# Designing an antibody against peroxisomal protein 2

The target is peroxisomal protein 2 from the fission yeast Schizosaccharomyces pombe.

Target sequence: MTHNTMLQRFNGLLEPTHLYIVSVVAYSACNRPDKISGIAKEAMEHVGPSIYPKLREALVKSSPLVGFPRTINSLREMTTNIPPPFPDEFARAADADIDTGKRGKIYFEKTYGKVTQRVLRSMQSSSLDLANIALDYAYGKVLSFNEVVSPLETSLMIIAALVPQDVNPQLRGHLKGALNHGATKEQVMSARNIALEISKECGIQFKGDIETL

The site is largely helical, drawing on the stretches from Tyr112 to Ser126 and Asp166 to Lys176, along with a loop from Lys207 to Glu211. It is rich in positive side chains, including Lys114, Arg118, Arg121, Arg172 and Lys176.

The binder is an antibody Fv that starts as: VH: EVQLVQSGAEVKKPGSSVKVSCKASGGTFSSYAISWVRQAPGQGLEWMGEIIPIFGTADYAQKFQGRVTITADESTSTAYMELSSLRSEDTAVYYCARDLWFGEDAFDIWGQGTLVTVSS VL: NFMLTQPHSVSESPGKTVTISCTRSSGSIDSNYVQWYQQRPGSAPTTVIYEDNQRPSGVPDRFSGSIDSSSNSASLTISGLKTEDEADYYCQSYDSSNYHVVFGGGTKLTVL

Computed backbone of the complex, before any changes:
């Protein structure tokens, strides 16, 4: 049997919405924006047009991990090749009325649990500014906004963004953090394994074995 | 799979220094922390300090501050612990141990130990 | 600084269950993960429990870890006790306030 679709290729590993989120972010992290429109078309055909804003938000949320250049190119491929089924909006418009710094801190603490202060100290030992930027920007403004892509879906997206980058210390934290956000062990390992297969297809060279639960 | 292999036993005179090596084989160690733990004869485990090789930073137990230096060489996957101004009470087996993930201090792999005997 | 206190020794017969306690002197036992190490005579320690209750690959499921917040303690439980379980056992946690690793004093398990 020919594996022509992501759903056929990774049959039964994740529910379709999670599979498409993981897939677009993994290819984005691999610098393969050319793969994204095909996956988005498949997702809309299988799930329906409501998945389009979810995939867009997943790519936006990946930007602190993947970087703006690859994220911009990935979003451009999607919007250029697929007419958006709904008007675009400022998803975070209501954030102007809340303390996103506090929201980010709560999200960071849920992610890391008992090792929160050790992780924070580790970042601070490298740079106080980087630690603040990670908490205020990455966690505060980006990752802790969960009205479009849930905390569980966000955790799977993070795994997909990190696997291609060969960053085991950060990946290990988020493999465990996904459990804290309600993912099952099976969902976490499926997201990791799908991202690993995509990375190998894209020619990513790893220095050693990629972390597991 | 991954093993920590330490340098051999040493006999030292009081006032001298010792440098023990801990080489990771079967994998990289740049993303892990390496701790040093000693055990005097008939005694329990005593943490001396740790290094996170990717950051090159070390933390030391207060008791050893000023006498211990912990370093790492990423190119050889080797950590080192040097203890200076040796006394007879420094006679112990010295272990290195790998932290499962930096910042957790959950040791998953221990070296075989290095006996350092300090005698006049 | 806090201390982790273990009984000096415990003994039990083969096939029975033993529990080794580890009591934290100040601050909450829940603040940081607790690990357990087994050390046979003349050998390096090996990890039998990490992160309160997780077993490394290769450690039999008759080893289990638990936390009791009300007594501010951790426990290592070994069921179906075997003669090869005779060893010293150490609990360990981290002191976030002072940035050091804390070991318990160790417990000698004798299997009679």
């Amino acid at each position: 049997m020919t594996h022509n679709t992501m759903l056929q290729r990774f049959n039964g590993l994740l529910e379709p919405t999670h599979l498409y989120i993981v897939s677009v972010v993994a290819y984005s992290a691999c610098n393969r924006p050319d793969k994204i429109s095909g996956i988005a078309k498949e997702a809309m055909e299988h799930v329906g047009p409501s998945i389009y804003p979810k995939l867009r938000e997943a790519l936006v949320k990946s930007s602190p991990l993947v970087g703006f250049p690859r994220t911009i190119n990935s979003l451009r491929e999607m919007t250029t090749n697929i007419p958006p089924p709904f008007p675009d909006e400022f998803a975070r418009a209501a954030d102007a009325d809340i303390d996103t710094g506090k929201r980010g801190k709560i999200y960071f603490e849920k992610t890391y649990g008992k090792v929160t202060q050790r992780v924070l100290r580790s970042m601070q030992s490298s740079s106080l500014d980087l630690a603040n930027i990670a908490l205020d920007y990455a966690y505060g403004k980006v990752l802790s906004f969960n009205e479009v892509v849930s905390p569980l879906e966000t955790s799977l997206m993070i795994i997909a963004a990190l696997v291609p980058q060969d960053v085991n210390p950060q990946l290990r934290g988020h493999l465990k953090g996904a459990l804290n956000h309600g993912a099952t062990k099976e969902q976490v390992m499926s997201a990791r394994n799908i991202a690993l297969e995509i990375s190998k297809e894209c020619g990513i060279q790893f220095k050693g074995d990629i972390e597991t639960l | 799979e991954v093993q920590l292999v330490q340098s051999g036993a040493e006999v030292k005179k009081p006032g001298s220094s010792v440098k023990v090596s801990c080489k990771a084989s079967g994998g990289t160690f740049s993303s892990y922390a390496i701790s040093w733990v000693r055990q005097a004869p008939g005694q329990g485990l005593e943490w001396m300090g740790e290094i996170i090789p990717i950051f090159g930073t070390a933390d030391y137990a207060q008791k050893f501050q000023g006498r211990v230096t912990i370093t790492a060489d990423e190119s050889t996957s080797t950590a080192y612990m040097e203890l200076s101004s040796l006394r007879s009470e420094d006679t112990a087996v010295y272990y290195c141990a790998r932290d499962l993930w930096f910042g957790e201090d959950a040791f998953d792999i221990w070296g075989q130990g290095t006996l350092v005997t300090v005698s006049s | 600084n806090f201390m982790l206190t273990q009984p000096h020794s415990v003994s039990e017969s083969p096939g029975k269950t033993v529990t080794i306690s580890c009591t934290r002197s100040s601050g909450s036992i829940d603040s940081n993960y607790v690990q357990w190490y087994q050390q046979r005579p003349g050998s390096a320690p090996t990890t039998v429990i990490y992160e309160d209750n997780q077993r490394p690959s290769g450690v039999p499921d008759r080893f289990s870890g638990s936390i009791d917040s009300s007594s501010n303690s951790a426990s290592l439980t070994i069921s179906g006790l075997k003669t090869e379980d005779e060893a010293d056992y150490y609990c360990q946690s981290y002191d976030s306030s002072n940035y050091h690793v804390v070991f318990g004093g160790g417990t000698k398990l004798t299997v009679l």

Every structure and outcome here is computed rather than measured. Binder residues are marked VH or VL and numbered sequentially along each chain, while unmarked residues belong to the target. Each variant is made from, and compared with, the best design so far, called the template.

## 1. VL N98D/Y99H

Q: What does N98D/Y99H do in VL CDR3?

A: It gives a comparable predicted binder, so the template stays. VL position 98 makes no lasting target contact with either residue. VL His99 rests against Arg121 as the tyrosine does, and adds a hydrogen bond to it. Elsewhere, VH Ser31 and VH Tyr32 gain contacts with Arg172, perhaps offset by losses that include the salt bridges from VH Asp59 to Arg121 and VH Glu104 to Arg172.

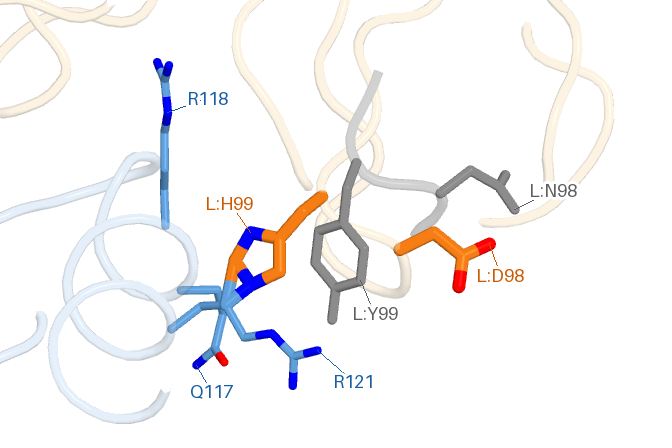
VL N98D/Y99H near Gln117, Arg118 and Arg121, with old side chains gray, new ones orange and target residues blue. Each close-up shows one of several predicted models, with close polar atoms joined by dashes; the text goes by what most predictions agree on, which may be fewer bonds.

## 2. VL Y99H

Q: How does VL Y99H fare alone?

A: The variant is a slightly poorer predicted binder and is set aside. The histidine again hydrogen-bonds to Arg121, and VH Asp59 again loses its salt bridge there, which suggests that they compete for the arginine. VH Glu104 also loses its pairing with Lys176.

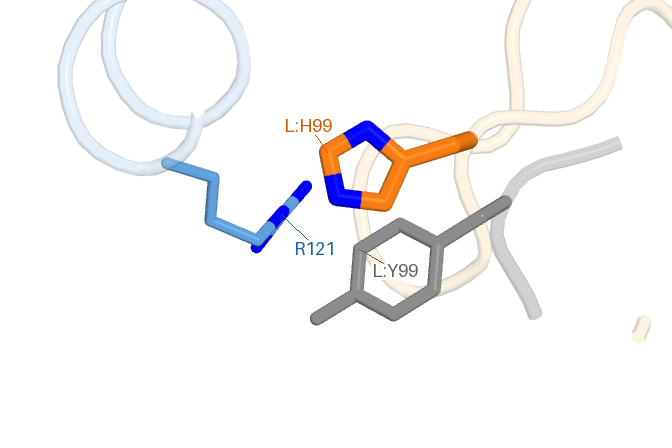
VL Y99H beside the target's Arg121.

## 3. VH F102W

Q: What comes of enlarging a ring in VH CDR3 with F102W?

A: Predicted binding is about the same, and the template is unchanged. The phenylalanine lies against Ser122 and Pro169, whereas the broader tryptophan reaches Tyr112, Val119, Pro169 and Gln170. VH Tyr32 loses its hydrogen bond to Glu211. Wider contact does not by itself ensure a gain.

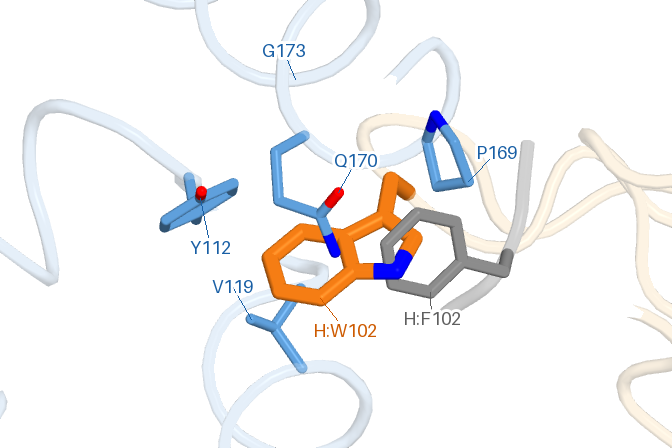
VH F102W among Tyr112, Val119, Pro169, Gln170 and Gly173, with the old binder overlaid on the new pose.

## 4. VH F102W/E104Y

Q: What happens with F102W/E104Y in the same VH loop?

A: This is a better predicted binder and becomes the template. Compared with phenylalanine, VH Trp102 keeps Ser122 and Pro169, adds Tyr112, Val119 and Gln170, and hydrogen-bonds to Tyr112. VH Tyr104 trades the glutamate's salt bridges with Arg172 and Lys176 for packing against them, and its backbone bonds to Arg118. Arg172 also gains contacts with VH Ser31, VH Tyr32 and VH Leu100.

Arginine and lysine have long stems on which a ring can lie. Since VH F102W alone is neutral, the tyrosine appears to matter, either itself or together with the tryptophan.

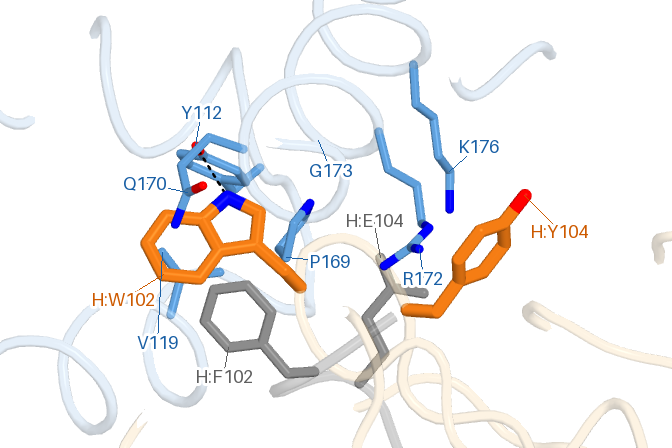
VH F102W/E104Y with Tyr112, Val119, Pro169, Arg172 and Lys176, the old binder overlaid on the new pose.

## 5. VL H100E

Q: What is the effect of an acid in VL CDR3, through H100E?

A: The result is a similar predicted binder, which is not kept. Neither side chain holds a contact with the target, so the added charge has no steady partner despite the site's many positive residues.

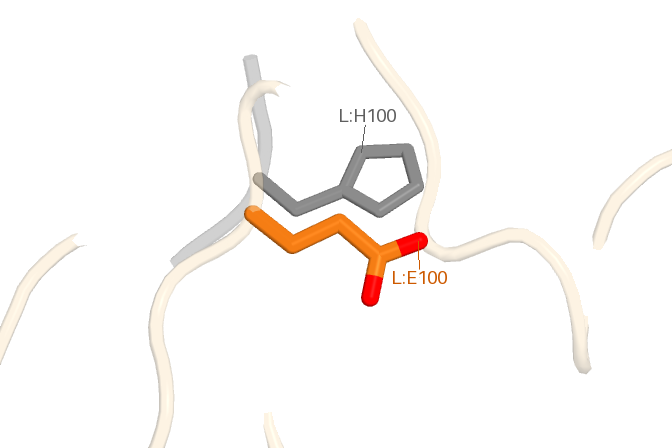
VL H100E, with no target residue near enough to draw.

## 6. VH W102F and VL D30A

Q: What if VH W102F restores the phenylalanine, alongside D30A in VL CDR1?

A: The variant is probably a poorer predicted binder, and the template stands. VH Phe102 retains Val119 and Pro169 but gives up Tyr112, Ser122 and Gln170. Backbone hydrogen bonds from VH Leu100 to Arg172 and VH Tyr104 to Arg118 also disappear. VL Ala30 preserves the backbone bond to Lys114, making the smaller ring the likelier cause, though this variant does not isolate it.

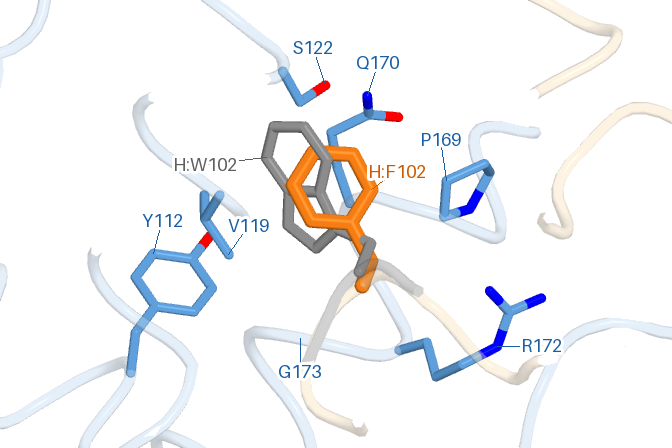
VH W102F among Tyr112, Val119, Ser122, Pro169 and Gln170.

## 7. VL D30A/S31D

Q: How does moving an acid along VL CDR1 with D30A/S31D turn out?

A: Predicted binding is essentially unchanged, and neither substitution is kept. VL position 30 bonds to Lys114 through its backbone, which alanine supplies equally well. VL position 31 only grazes that lysine, whether as serine or aspartate.

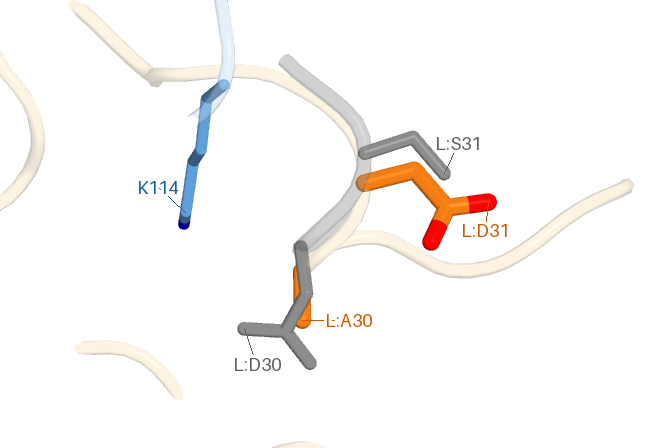
VL D30A/S31D beside the target's Lys114.

## 8. VH D59L

Q: What follows from D59L in VH CDR2?

A: It yields a poorer predicted binder, so the aspartate stays. VH Asp59 forms a salt bridge with Arg121, while leucine, similar in size but uncharged, hardly meets it. The lost charge pair is a plausible cause, although the backbone bond from VL Asp30 to Lys114 goes too.

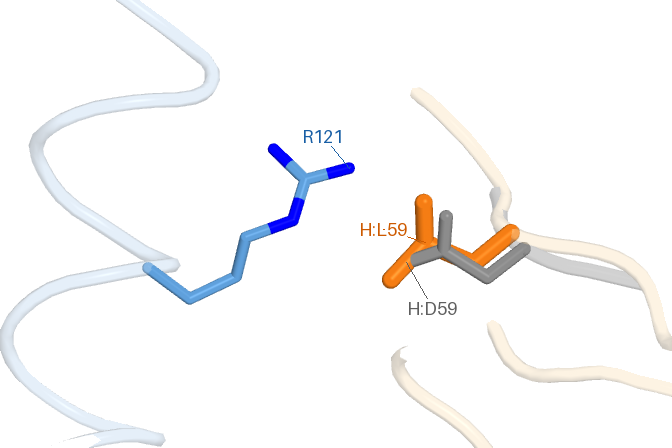
VH D59L beside the target's Arg121.

## 9. VH A106Y and VL V101W

Q: What do VH A106Y and VL V101W, one in each CDR3, do together?

A: They make a better predicted binder, and both enter the template. VL Trp101 lies against Arg118, which the valine does not steadily reach, and an electron-rich indole suits a positive guanidinium group. VH Trp102 adds contact with Met123, while VH Tyr104 loses its backbone bond to Arg118. VH position 106 has no lasting target contact before or after, but its tyrosine might support the loops, so the credit cannot be divided.

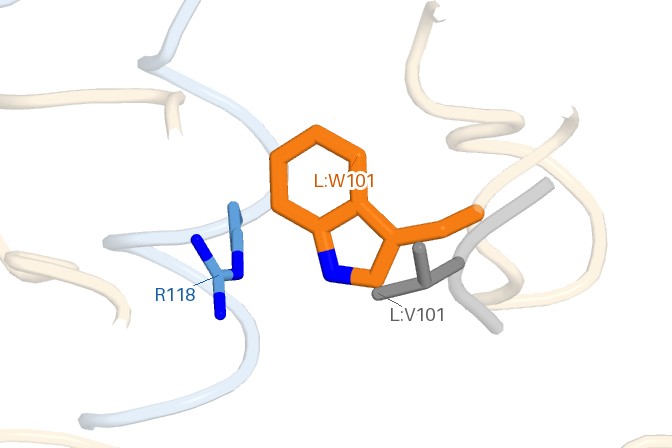
VL V101W beside the target's Arg118.

## 10. VH S31D

Q: How does the design respond to S31D in VH CDR1?

A: It is a comparable predicted binder, and the template keeps its serine. The aspartate retains the packing with Pro169 and the backbone bond to Arg172, but exchanges a side-chain hydrogen bond to Arg172 for bonding and packing with Asn168. VL Trp101 loses contact with Arg118, so gains and losses may cancel.

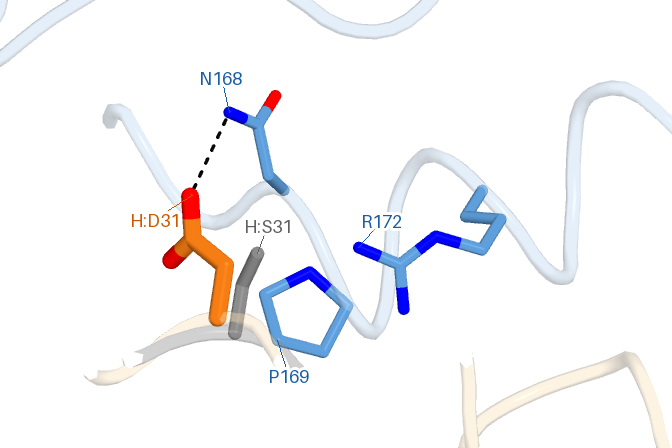
VH S31D near Asn168, Pro169 and Arg172.

## 11. VH T28R/L100I and VL D30A

Q: What about T28R/L100I, in VH CDR1 and CDR3, combined with VL D30A?

A: Predicted binding stays about level, and none is carried forward. Where the threonine has no steady partner, VH Arg28 forms a salt bridge with Asp166, lies along Lys207 and Gly208, and bonds to the backbone of Asp209. However, VH Ile100 lacks the leucine's backbone bond to Arg172, and VH Tyr32 lets go of Glu211, possibly offsetting those gains. VL Ala30 still bonds to Lys114.

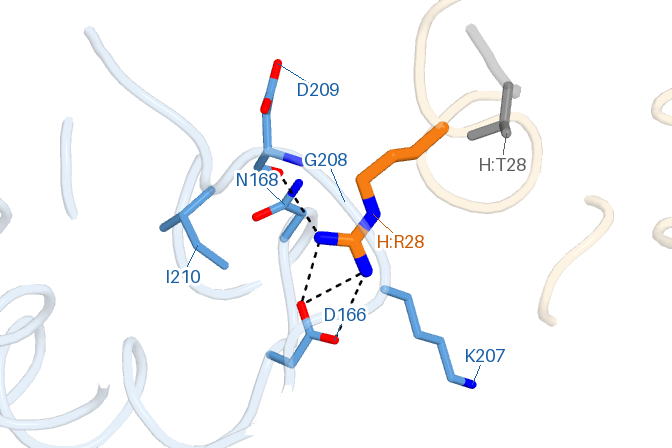
VH T28R near Asp166, Asn168 and the loop from Lys207 to Ile210.

## 12. VH T28R/S31D

Q: What results from pairing T28R/S31D within VH CDR1?

A: The pair gives a better predicted binder, which becomes the template. VH Arg28 again reaches Asp166, and it hydrogen-bonds to the backbones of Gly208 and Asp209 despite the like charge of nearby Lys207. VH Asp31 engages Asn168 in place of the serine's side-chain bond to Arg172, and contacts elsewhere hold. VH S31D alone is neutral, so the arginine seems important, but whether it needs the aspartate is untested.

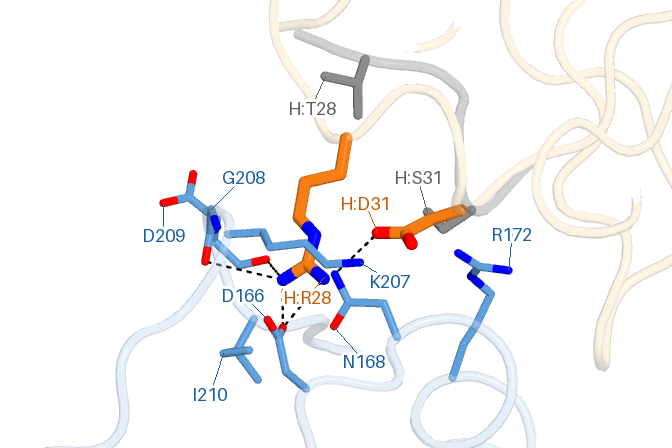
VH T28R/S31D with Asp166, Asn168, Arg172 and the loop from Lys207 to Ile210.

## 13. VH G27Y/L100I and VL Y99H

Q: Where does VH G27Y/L100I with VL Y99H leave the design?

A: It is an equivalent predicted binder, or nearly so, and the template remains. VH position 27, in CDR1, finds no lasting partner as glycine or tyrosine. VH Ile100 again drops the backbone bond to Arg172, but VH Trp101 picks one up, perhaps compensating. VL His99 keeps the packing against Arg121 and adds a hydrogen bond.

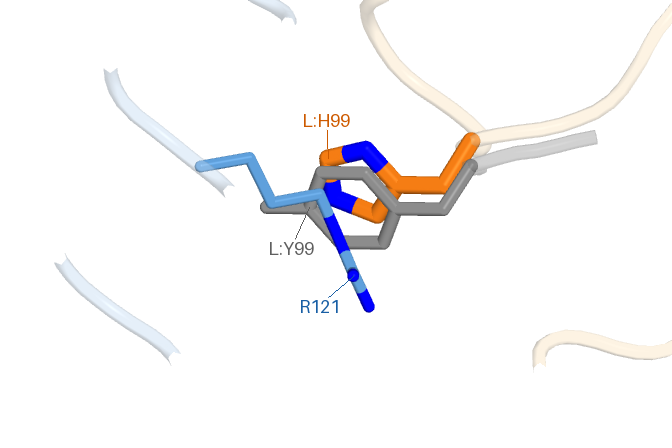
VL Y99H next to the target's Arg121.

## 14. VH W101Y

Q: What does exchanging aromatics with W101Y do in VH CDR3?

A: It probably makes a poorer predicted binder, and the tryptophan is retained. VH Trp101 touches Ser122 and Pro169 and hydrogen-bonds to the serine. The tyrosine keeps Pro169 and gains a backbone bond to Arg172, but loses Ser122. VH Arg28 also parts from Asp166 and Gly208, so the effect may spread beyond this loop.

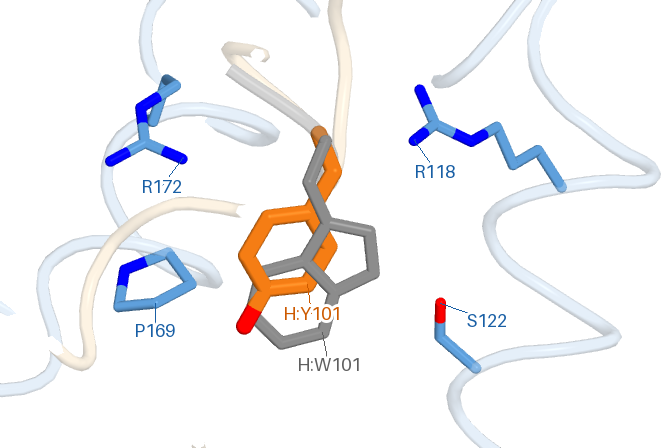
VH W101Y among Arg118, Ser122, Pro169 and Arg172.

## The final design

The best design is variant 12, a far better predicted binder than the start, with a confidently modelled interface. It carries VH T28R/S31D/F102W/E104Y/A106Y and VL V101W.

Final sequence: VH: EVQLVQSGAEVKKPGSSVKVSCKASGGRFSDYAISWVRQAPGQGLEWMGEIIPIFGTADYAQKFQGRVTITADESTSTAYMELSSLRSEDTAVYYCARDLWWGYDYFDIWGQGTLVTVSS VL: NFMLTQPHSVSESPGKTVTISCTRSSGSIDSNYVQWYQQRPGSAPTTVIYEDNQRPSGVPDRFSGSIDSSSNSASLTISGLKTEDEADYYCQSYDSSNYHWVFGGGTKLTVL

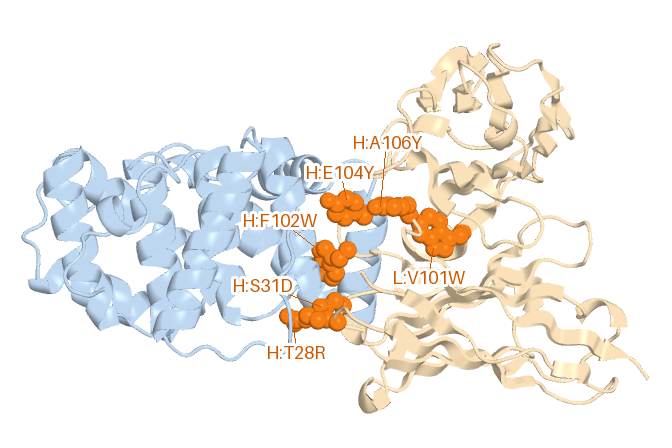
The whole final complex, with the target pale blue, the binder pale orange and side chains that differ from the start as orange spheres.

## What this target wants

The predictions favor large aromatics at the center: VH Trp101 against Ser122 and Pro169, VH Trp102 spanning Tyr112, Val119, Met123 and Pro169, and VH Tyr104 along Arg172 and Lys176. VL Trp101 covers Arg118 and is favored in company with VH Tyr106.

They also favor charges with definite partners. VH Asp59 pairs with Arg121, while VH Glu50, VH Asp99 and VH Asp105 pair with Arg118. VL Glu51 meets Lys176, and VL Asp52 meets Lys114. VH Arg28, together with VH Asp31, extends the interface to Asp166, Asn168 and the backbone around Gly208.

The predictions argue against leucine at VH position 59 and, less firmly, against smaller rings at VH positions 101 and 102. Histidine at VL position 99 is slightly unfavorable alone, and variants adding acids without a steady partner show no benefit. Every predicted gain comes from a pair of substitutions, so one that is neutral alone can still be worth trying in combination.